Client: The target is an S1 motif domain-containing protein: MDLKVGDKVDLIVVRQTALGFTVLIDEEFEGILYLNELYQKIEEGQKLVGYIKKIRDDEKIDVSLQAIGFKHTIVKNEITILNALRNNNGELALHDKSNPDDIKYQLGMSKKAFKSAIGGLYRQKLITITNEGITLGGQQ

The starting design is a 76-residue minibinder: QDPEDALYEALSSGAIYAIVRAKSLEELRAILATLREIAEELEEAGEASEEIRELVELLIEIVREFIREEEERERQ

Backbone model:
Amino acid sequence: MDLKVGDKVDLIVVRQTALGFTVLIDEEFEGILYLNELYQKIEEGQKLVGYIKKIRDDEKIDVSLQAIGFKHTIVKNEITILNALRNNNGELALHDKSNPDDIKYQLGMSKKAFKSAIGGLYRQKLITITNEGITLGGQQ
Amino acid sequence: QDPEDALYEALSSGAIYAIVRAKSLEELRAILATLREIAEELEEAGEASEEIRELVELLIEIVREFIREEEERERQ
Repeated sequence: MDLKVGDKVDLIVVRQTALGFTVLIDEEFEGILYLNELYQKIEEGQKLVGYIKKIRDDEKIDVSLQAIGFKHTIVKNEITILNALRNNNGELALHDKSNPDDIKYQLGMSKKAFKSAIGGLYRQKLITITNEGITLGGQQ
Repeated sequence: QDPEDALYEALSSGAIYAIVRAKSLEELRAILATLREIAEELEEAGEASEEIRELVELLIEIVREFIREEEERERQ
């Protein structure tokens, strides 16, 4: 098998499963794209660019839509946002509709990265999100 | 859910939670010491994925930066 972890590959979505989607990798290999890594709607037959995440001992292949190391970038961005909140009395006047230039100026990240990071913090119940901004603290 | 993803999430969220709640240099240094112990345990076990090891190293570097920032603030 010529595939290696981190390789950029072409994916065709074959069918939905309970854990995500079965995909065809480079028109040759079968793989699994998990639901918990999905940030967009996925349809059967859709062509995507993906990355080899893991080749299991039984040769099953896990893929991701994100380049290797993306999870670490999300964690770093989450901590950057939390530190900014701490330094500003637990509040930031930034939200998912904020101007990308404001996000870049204040946090040094893209709007896409910001939206991914606040989504993660929200799922971890570490922030609340309103139309006015984000606030440090759990959902009650 | 993939068990390794669950471990990743548990480690990252646990460390983030501890860092956010730390109120002193002493608490930050305790967090750093705990992270270093975890790193040693992962190395001794030899079974942790490269992804998990990289996460722990990232968290260590972040806490060290927070400690440096707090030390600088206290010198003023």

Consultant: Every structure and every change in binding discussed here is a prediction, not a measurement.

Client: The first design combines D2E, L55Y and L59V. Binder Asp2 sits in a loop near the target's like-charged Asp62. On helix 3, Leu55 rests against target Val75, and Leu59 grazes Val75 and Ile79. Do these substitutions hurt binding?

Consultant: Yes, they are predicted to hurt it. No reliable bound arrangement emerges. Tyrosine may be too bulky beside Val75, but its effect can't be separated from the other two.

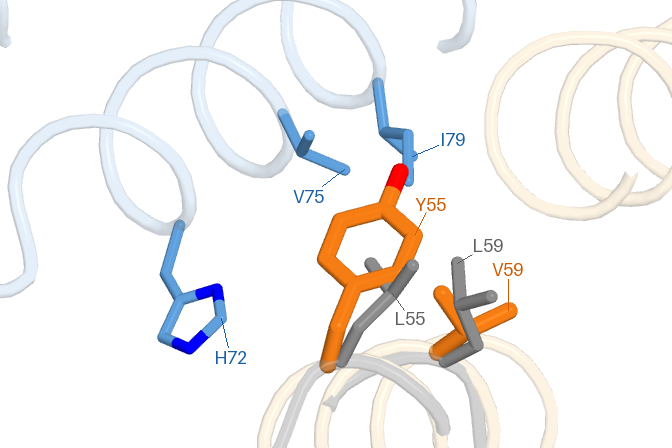
L55Y and L59V laid onto the earlier pose near target His72, Val75 and Ile79, with old side chains gray, new ones orange and target residues blue. Only one of the repeated predictions is pictured each time, with dashes for its possible hydrogen bonds; the text counts only contacts that most of the models share.

Client: Next come Y8Q, E54P and L55D. Tyr8, on binder helix 1, touches target Lys71, His72 and Val75. Both it and binder Glu54 hydrogen-bond to His72, while Leu55 meets Val75. Does this variant lose affinity?

Consultant: Yes, predicted affinity is lost, and the binder's placement becomes uncertain. Any of the three could contribute: glutamine removes an aromatic ring, proline disrupts helices, and aspartate puts charge against a nonpolar surface.

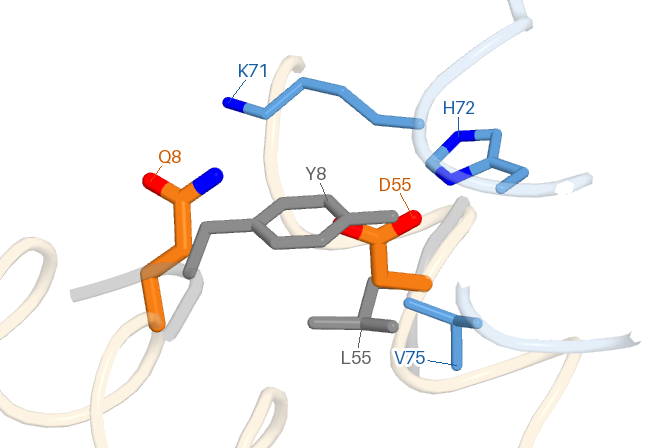
Y8Q and L55D laid onto the earlier pose, beside target Lys71, His72 and Val75.

Client: Binder Ser12, on helix 1, also lies against target Val75. Would S12I strengthen the grip?

Consultant: No, it greatly weakens the modelled grip, leaving no trustworthy pose. Isoleucine suits valine chemically, so I infer that there is too little room here for a large, branched side chain.

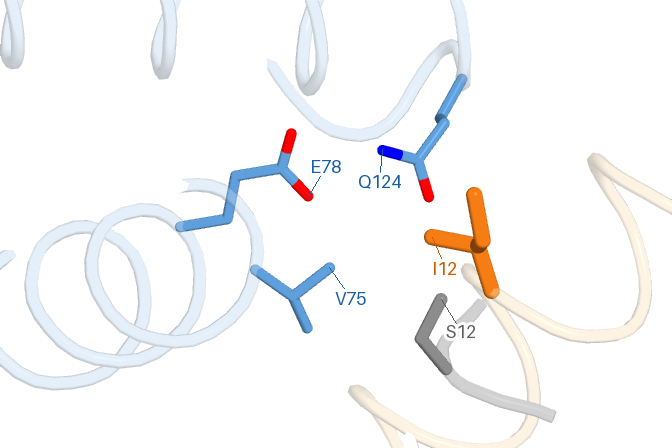
S12I with target Val75, Glu78 and Gln124.

Client: What would you expect from D2Q with L58S? Binder Asp2 is near target Asp62, and Leu58, on helix 3, leans on target His72.

Consultant: Expect much weaker binding, with no dependable picture of the complex. Removing a repulsion at Asp2 seems unlikely to be so costly, so I suspect the loss of leucine's nonpolar cover for His72, though neither change appears alone.

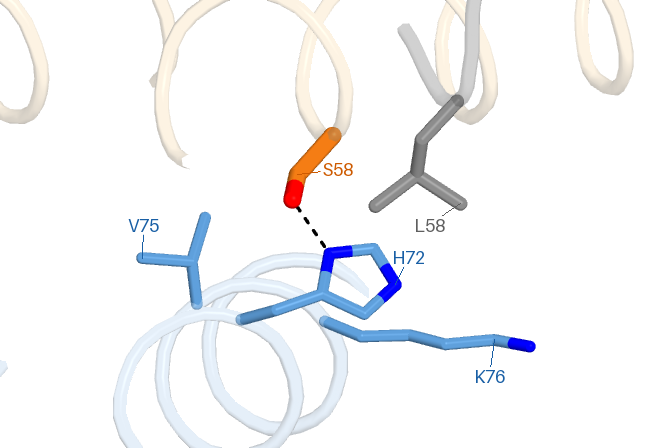
L58S with target His72, Val75 and Lys76.

Client: I'm deciding whether to order Y8E, I16R and E54Q together. Binder Tyr8 and Glu54 hold target His72, and Ile16, on helix 1, contacts target Ile79. Is this better or worse than the best design so far?

Consultant: Worse; predicted binding drops, and the new contacts can't be assigned. Charged side chains replace both an aromatic and an aliphatic contact, and burying those charges is plausibly expensive.

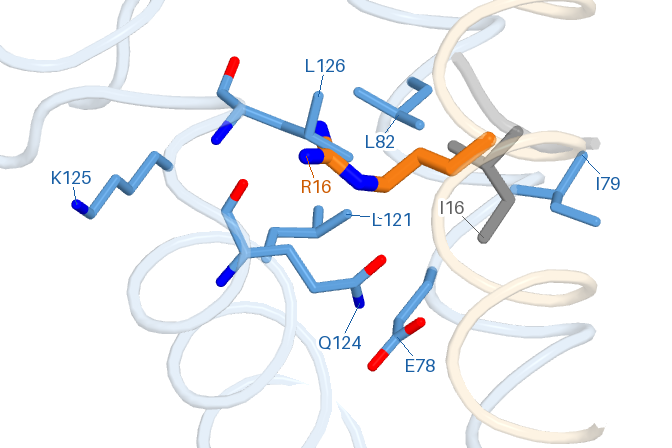
I16R laid onto the earlier pose, among target residues including Glu78, Ile79, Leu82 and Leu126.

Client: Take E51D, E54D and L58F, all on helix 3. Binder Glu51 forms a salt bridge with target Lys71, while Glu54 and Leu58 meet His72. Is this a worse binder?

Consultant: Yes, it is computed to bind worse, without a convincing pose. The shorter acids may not reach their partners, or phenylalanine may crowd His72. The starting sequence remains the best design so far.

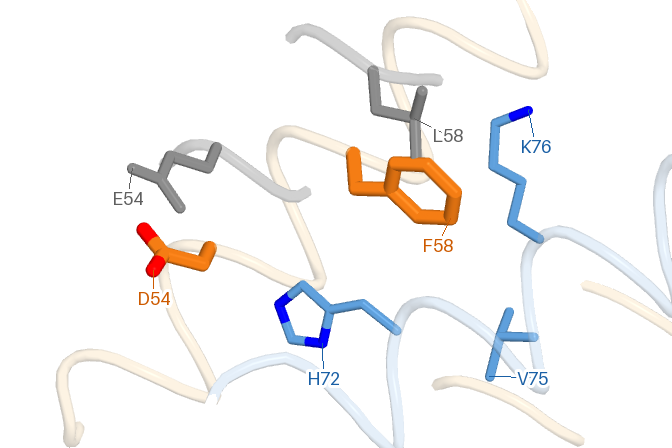
L58F and E54D with target His72, Val75 and Lys76.

Client: Now S12A with I19L, on helix 1. Binder Ser12 touches target Val75, and Ile19 makes a backbone hydrogen bond to target Arg86. Does the pair hurt binding?

Consultant: No, it is predicted to help, and both substitutions carry forward. Ala12 keeps the Val75 contact, and Leu19 keeps the backbone bond while also reaching target Ile79. Binder Ala22 gains a backbone bond to Arg86. Binder Asp2 and Asp5 leave nearby target acids, though Asp5 loses its salt bridge to target Lys53. Better nonpolar packing with little extra bulk is a likely reason, but either substitution could be responsible.

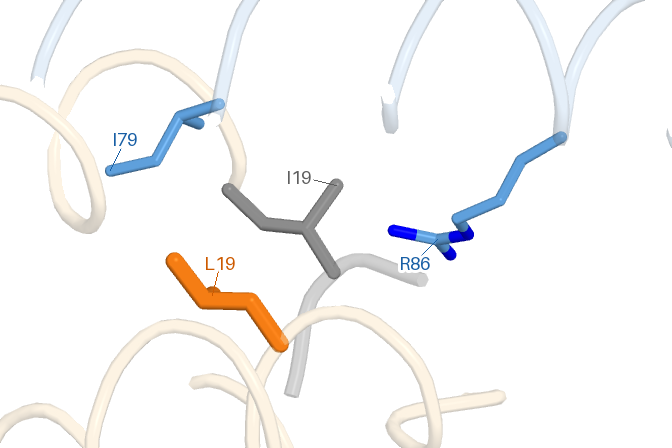
I19L with target Ile79 and Arg86.

Client: In that design, binder Glu54 still lies against target His72 and hydrogen-bonds to it. Does the E54L variant lose affinity?

Consultant: Yes, modelled affinity falls. Leucine touches His72 but offers no polar group, and the distant backbone bonds from binder Leu19 and Ala22 to target Arg86 disappear. Binder Phe66 now meets Arg86, but the like-charged binder Arg73 also comes close. The surroundings of His72 may prefer an acid at this position.

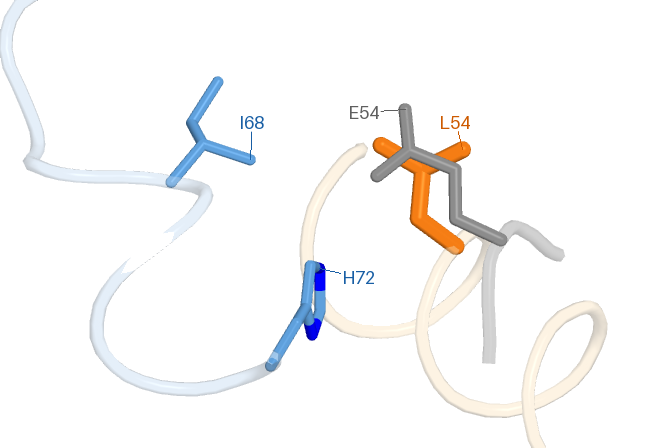
E54L with target Ile68 and His72.

Client: Suppose E51Q accompanies E54L, changing both the binder's salt bridge to target Lys71 and its contact with His72. Would that strengthen the grip?

Consultant: No, the predicted grip is weaker than in the best design so far. Gln51 rests on target Ile68 instead of pairing with Lys71, and Leu54 merely touches His72. New salt bridges from binder Asp2 and Glu4 to target Lys53 and Lys54 apparently don't make up for the two lost acids.

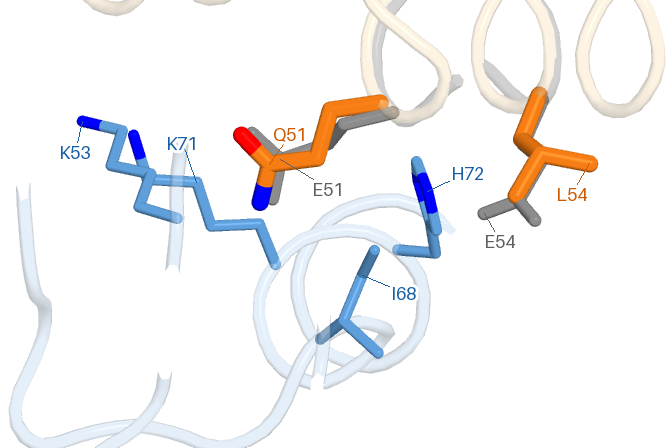
E51Q and E54L near target Lys53, Ile68, Lys71 and His72, with the old binder laid onto the new pose.

Client: Binder Val20, late in helix 1, sits against target Leu82. What would you expect from V20A?

Consultant: Expect stronger binding, probably, so V20A is kept. Ala20 touches both Leu82 and target Leu126. Binder Tyr17 also reaches Leu126, and binder Glu69 hydrogen-bonds to target Asn83. The smaller side chain seems to let the helix settle closer, bringing other residues into contact.

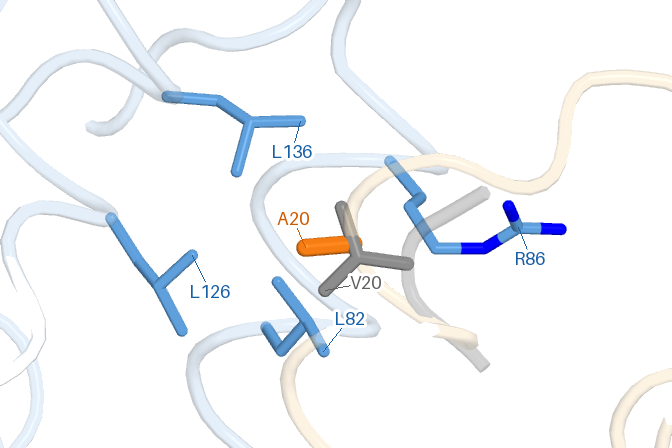
V20A with target Leu82, Arg86, Leu126 and Leu136.

Client: I'm considering an order for L19Q, E51Q and E69S. Binder Leu19 contacts target Ile79 and Arg86, Glu51 pairs with Lys71, and Glu69, on helix 3, bonds to Asn83. Does it bind better or worse?

Consultant: Far worse; computed binding drops sharply, and no credible complex forms. The design probably gives up a hydrophobic contact, a salt bridge and a hydrogen bond at once, though their shares are unknown.

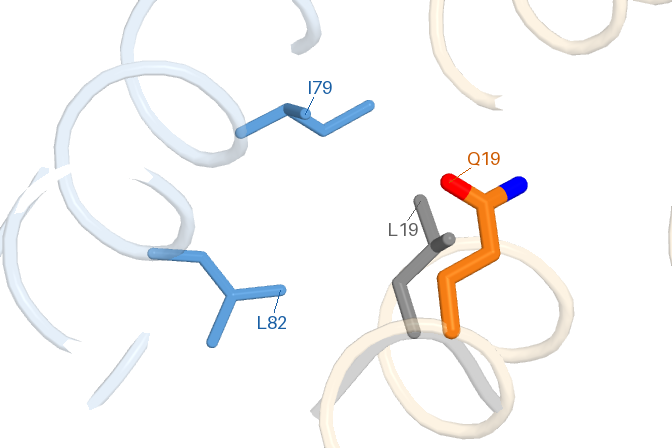
L19Q laid onto the earlier pose, beside target Ile79 and Leu82.

Client: Binder Ile62, on helix 3, presses against target Ile79. Is the binder worse after I62L?

Consultant: No, it is predicted to bind better, making this the best design so far. Leu62 keeps Ile79 and adds target Lys76. Binder Phe66 also reaches target Leu82, and binder Glu70 forms a salt bridge with Arg86. The size is unchanged, so shape is the likely reason: leucine branches farther from the backbone and also sits more comfortably in a helix.

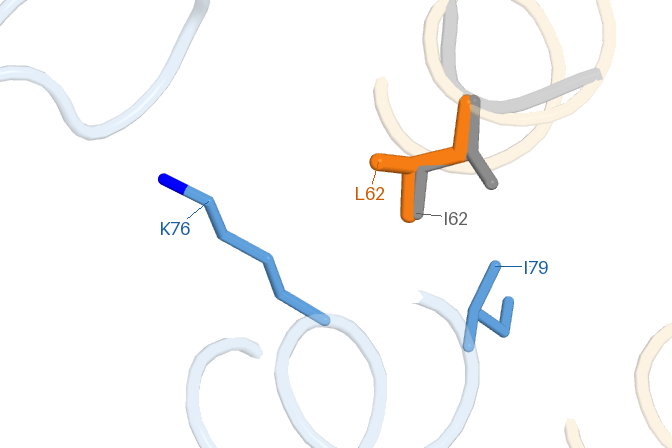
I62L near target Lys76 and Ile79, with the old binder laid onto the new pose.

Client: What about Y8M with E9N, on helix 1? Binder Tyr8 lies along target Lys71 and His72, hydrogen-bonding to both backbones and the histidine ring. Binder Glu9 has no lasting contact. Does this hurt binding?

Consultant: Yes, it hurts predicted binding. Met8 touches only Lys71, to which Asn9 adds a hydrogen bond. His72 leaves binder Glu54 for the backbone of Glu51 and Leu55. I suspect the loss of tyrosine's hydrogen bonds, although this pair alone can't establish that.

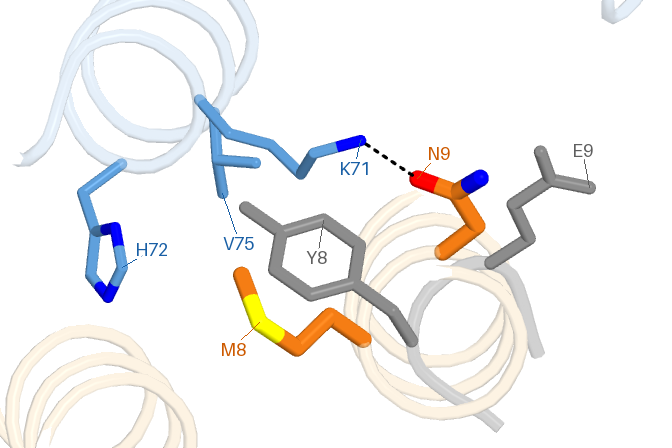
Y8M and E9N with target Lys71, His72 and Val75.

Client: E54D alone shortens the binder acid that touches and hydrogen-bonds to target His72. Does this variant lose affinity?

Consultant: No, predicted affinity is about the same, and the best design so far keeps Glu54. Asp54 still touches His72 but loses the hydrogen bond. Since leucine fares worse here, charge or polarity may matter more than that particular bond.

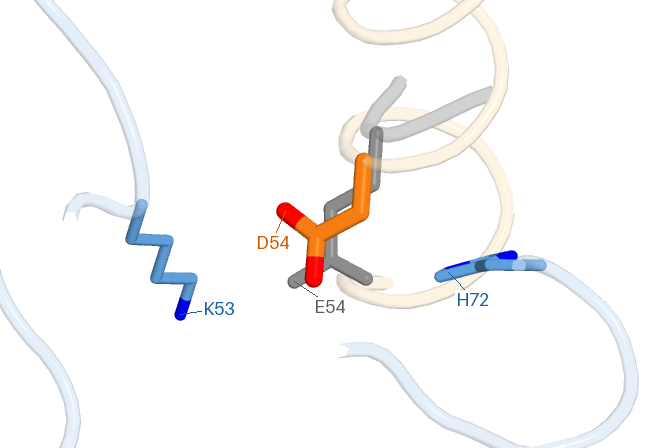
E54D with target Lys53 and His72.

Client: Would Y8M by itself, replacing the binder ring that engages target Lys71 and His72, strengthen the grip?

Consultant: No, it weakens the computed grip. Met8 only brushes Lys71, and His72 again trades binder Glu54 for the nearby backbone. So the loss occurs without E9N, probably because flexible methionine supplies neither tyrosine's flat ring nor its hydroxyl.

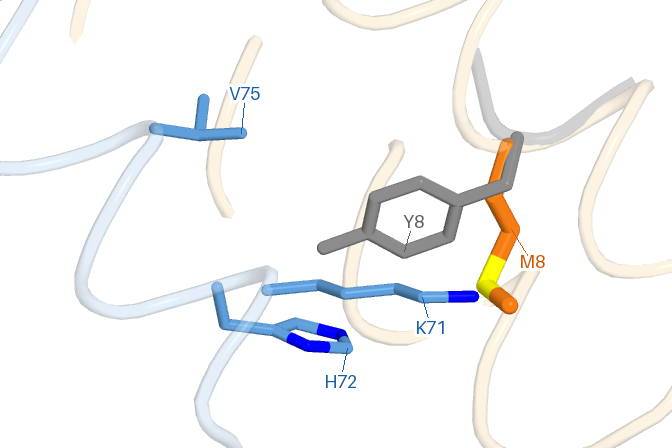
Y8M with target Lys71, His72 and Val75.

Client: Consider S13R, F66M and E69Q. Binder Ser13, on helix 1, hardly reaches target Gln124. On helix 3, Phe66 covers target Ile79, Leu82, Asn83 and Arg86, and Glu69 hydrogen-bonds to Asn83 and Asn87. What would you expect?

Consultant: Expect stronger binding, probably; all three are kept. Arg13 forms a salt bridge with target Glu78 and lies along Gln124, hydrogen-bonding to it. Met66 touches only Asn83, while Gln69 keeps both hydrogen bonds. Target Arg86 gains a contact with Leu28 on binder helix 2, and loses both its salt bridge to Glu70 and its closeness to Arg73. The long reach of Arg13 is an appealing explanation, but no design isolates it.

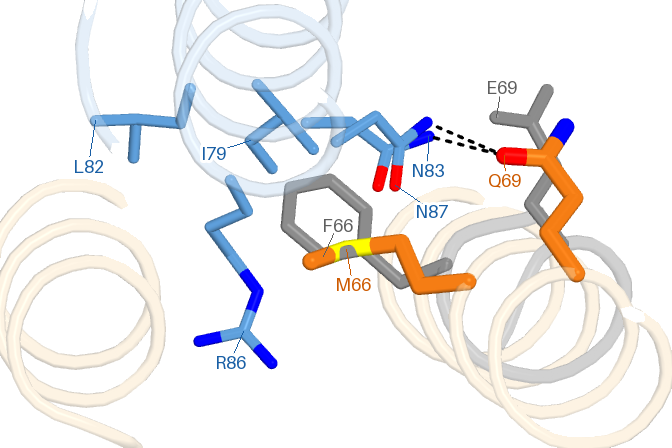
F66M and E69Q with target Ile79, Leu82, Asn83, Arg86 and Asn87.

Client: Which design is best overall?

Consultant: The one carrying S12A, S13R, I19L, V20A, I62L, F66M and E69Q. It is predicted to bind far better than the start, with a confidently modelled interface: QDPEDALYEALARGAIYALARAKSLEELRAILATLREIAEELEEAGEASEEIRELVELLIELVREMIRQEEERERQ

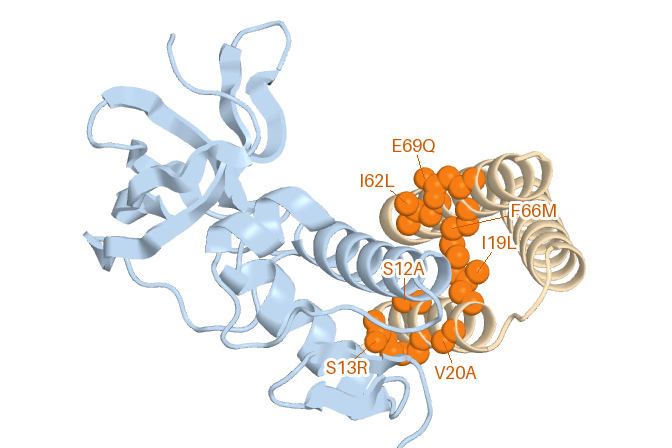
The whole final complex, with the target pale blue, the binder pale orange and side chains that differ from the start as orange spheres.

Client: So what does this target want from a binder?

Consultant: The predictions favor a closely fitted nonpolar face against target Val75, Ile79, Leu82 and Leu126, supplied by binder Ile16, Tyr17, Leu19, Leu55 and Leu62. Small residues belong at binder positions 12 and 20, where the best design has alanine.

At one end, around target Lys71 and His72, they favor tyrosine at binder position 8 and an acid at 54. Glu51 and Leu58 look worth keeping too, though they change only in combinations. Elsewhere, the favored design uses long polar side chains: binder Arg13 toward target Glu78 and Gln124, and binder Gln69 toward target Asn83 and Asn87, with Met66 alongside.

The predictions argue against bulk at position 12, methionine at 8 and leucine at 54. Less directly, they also discourage proline within helix 3, and polar or charged replacements for the nonpolar residues at 16, 19, 55 and 58.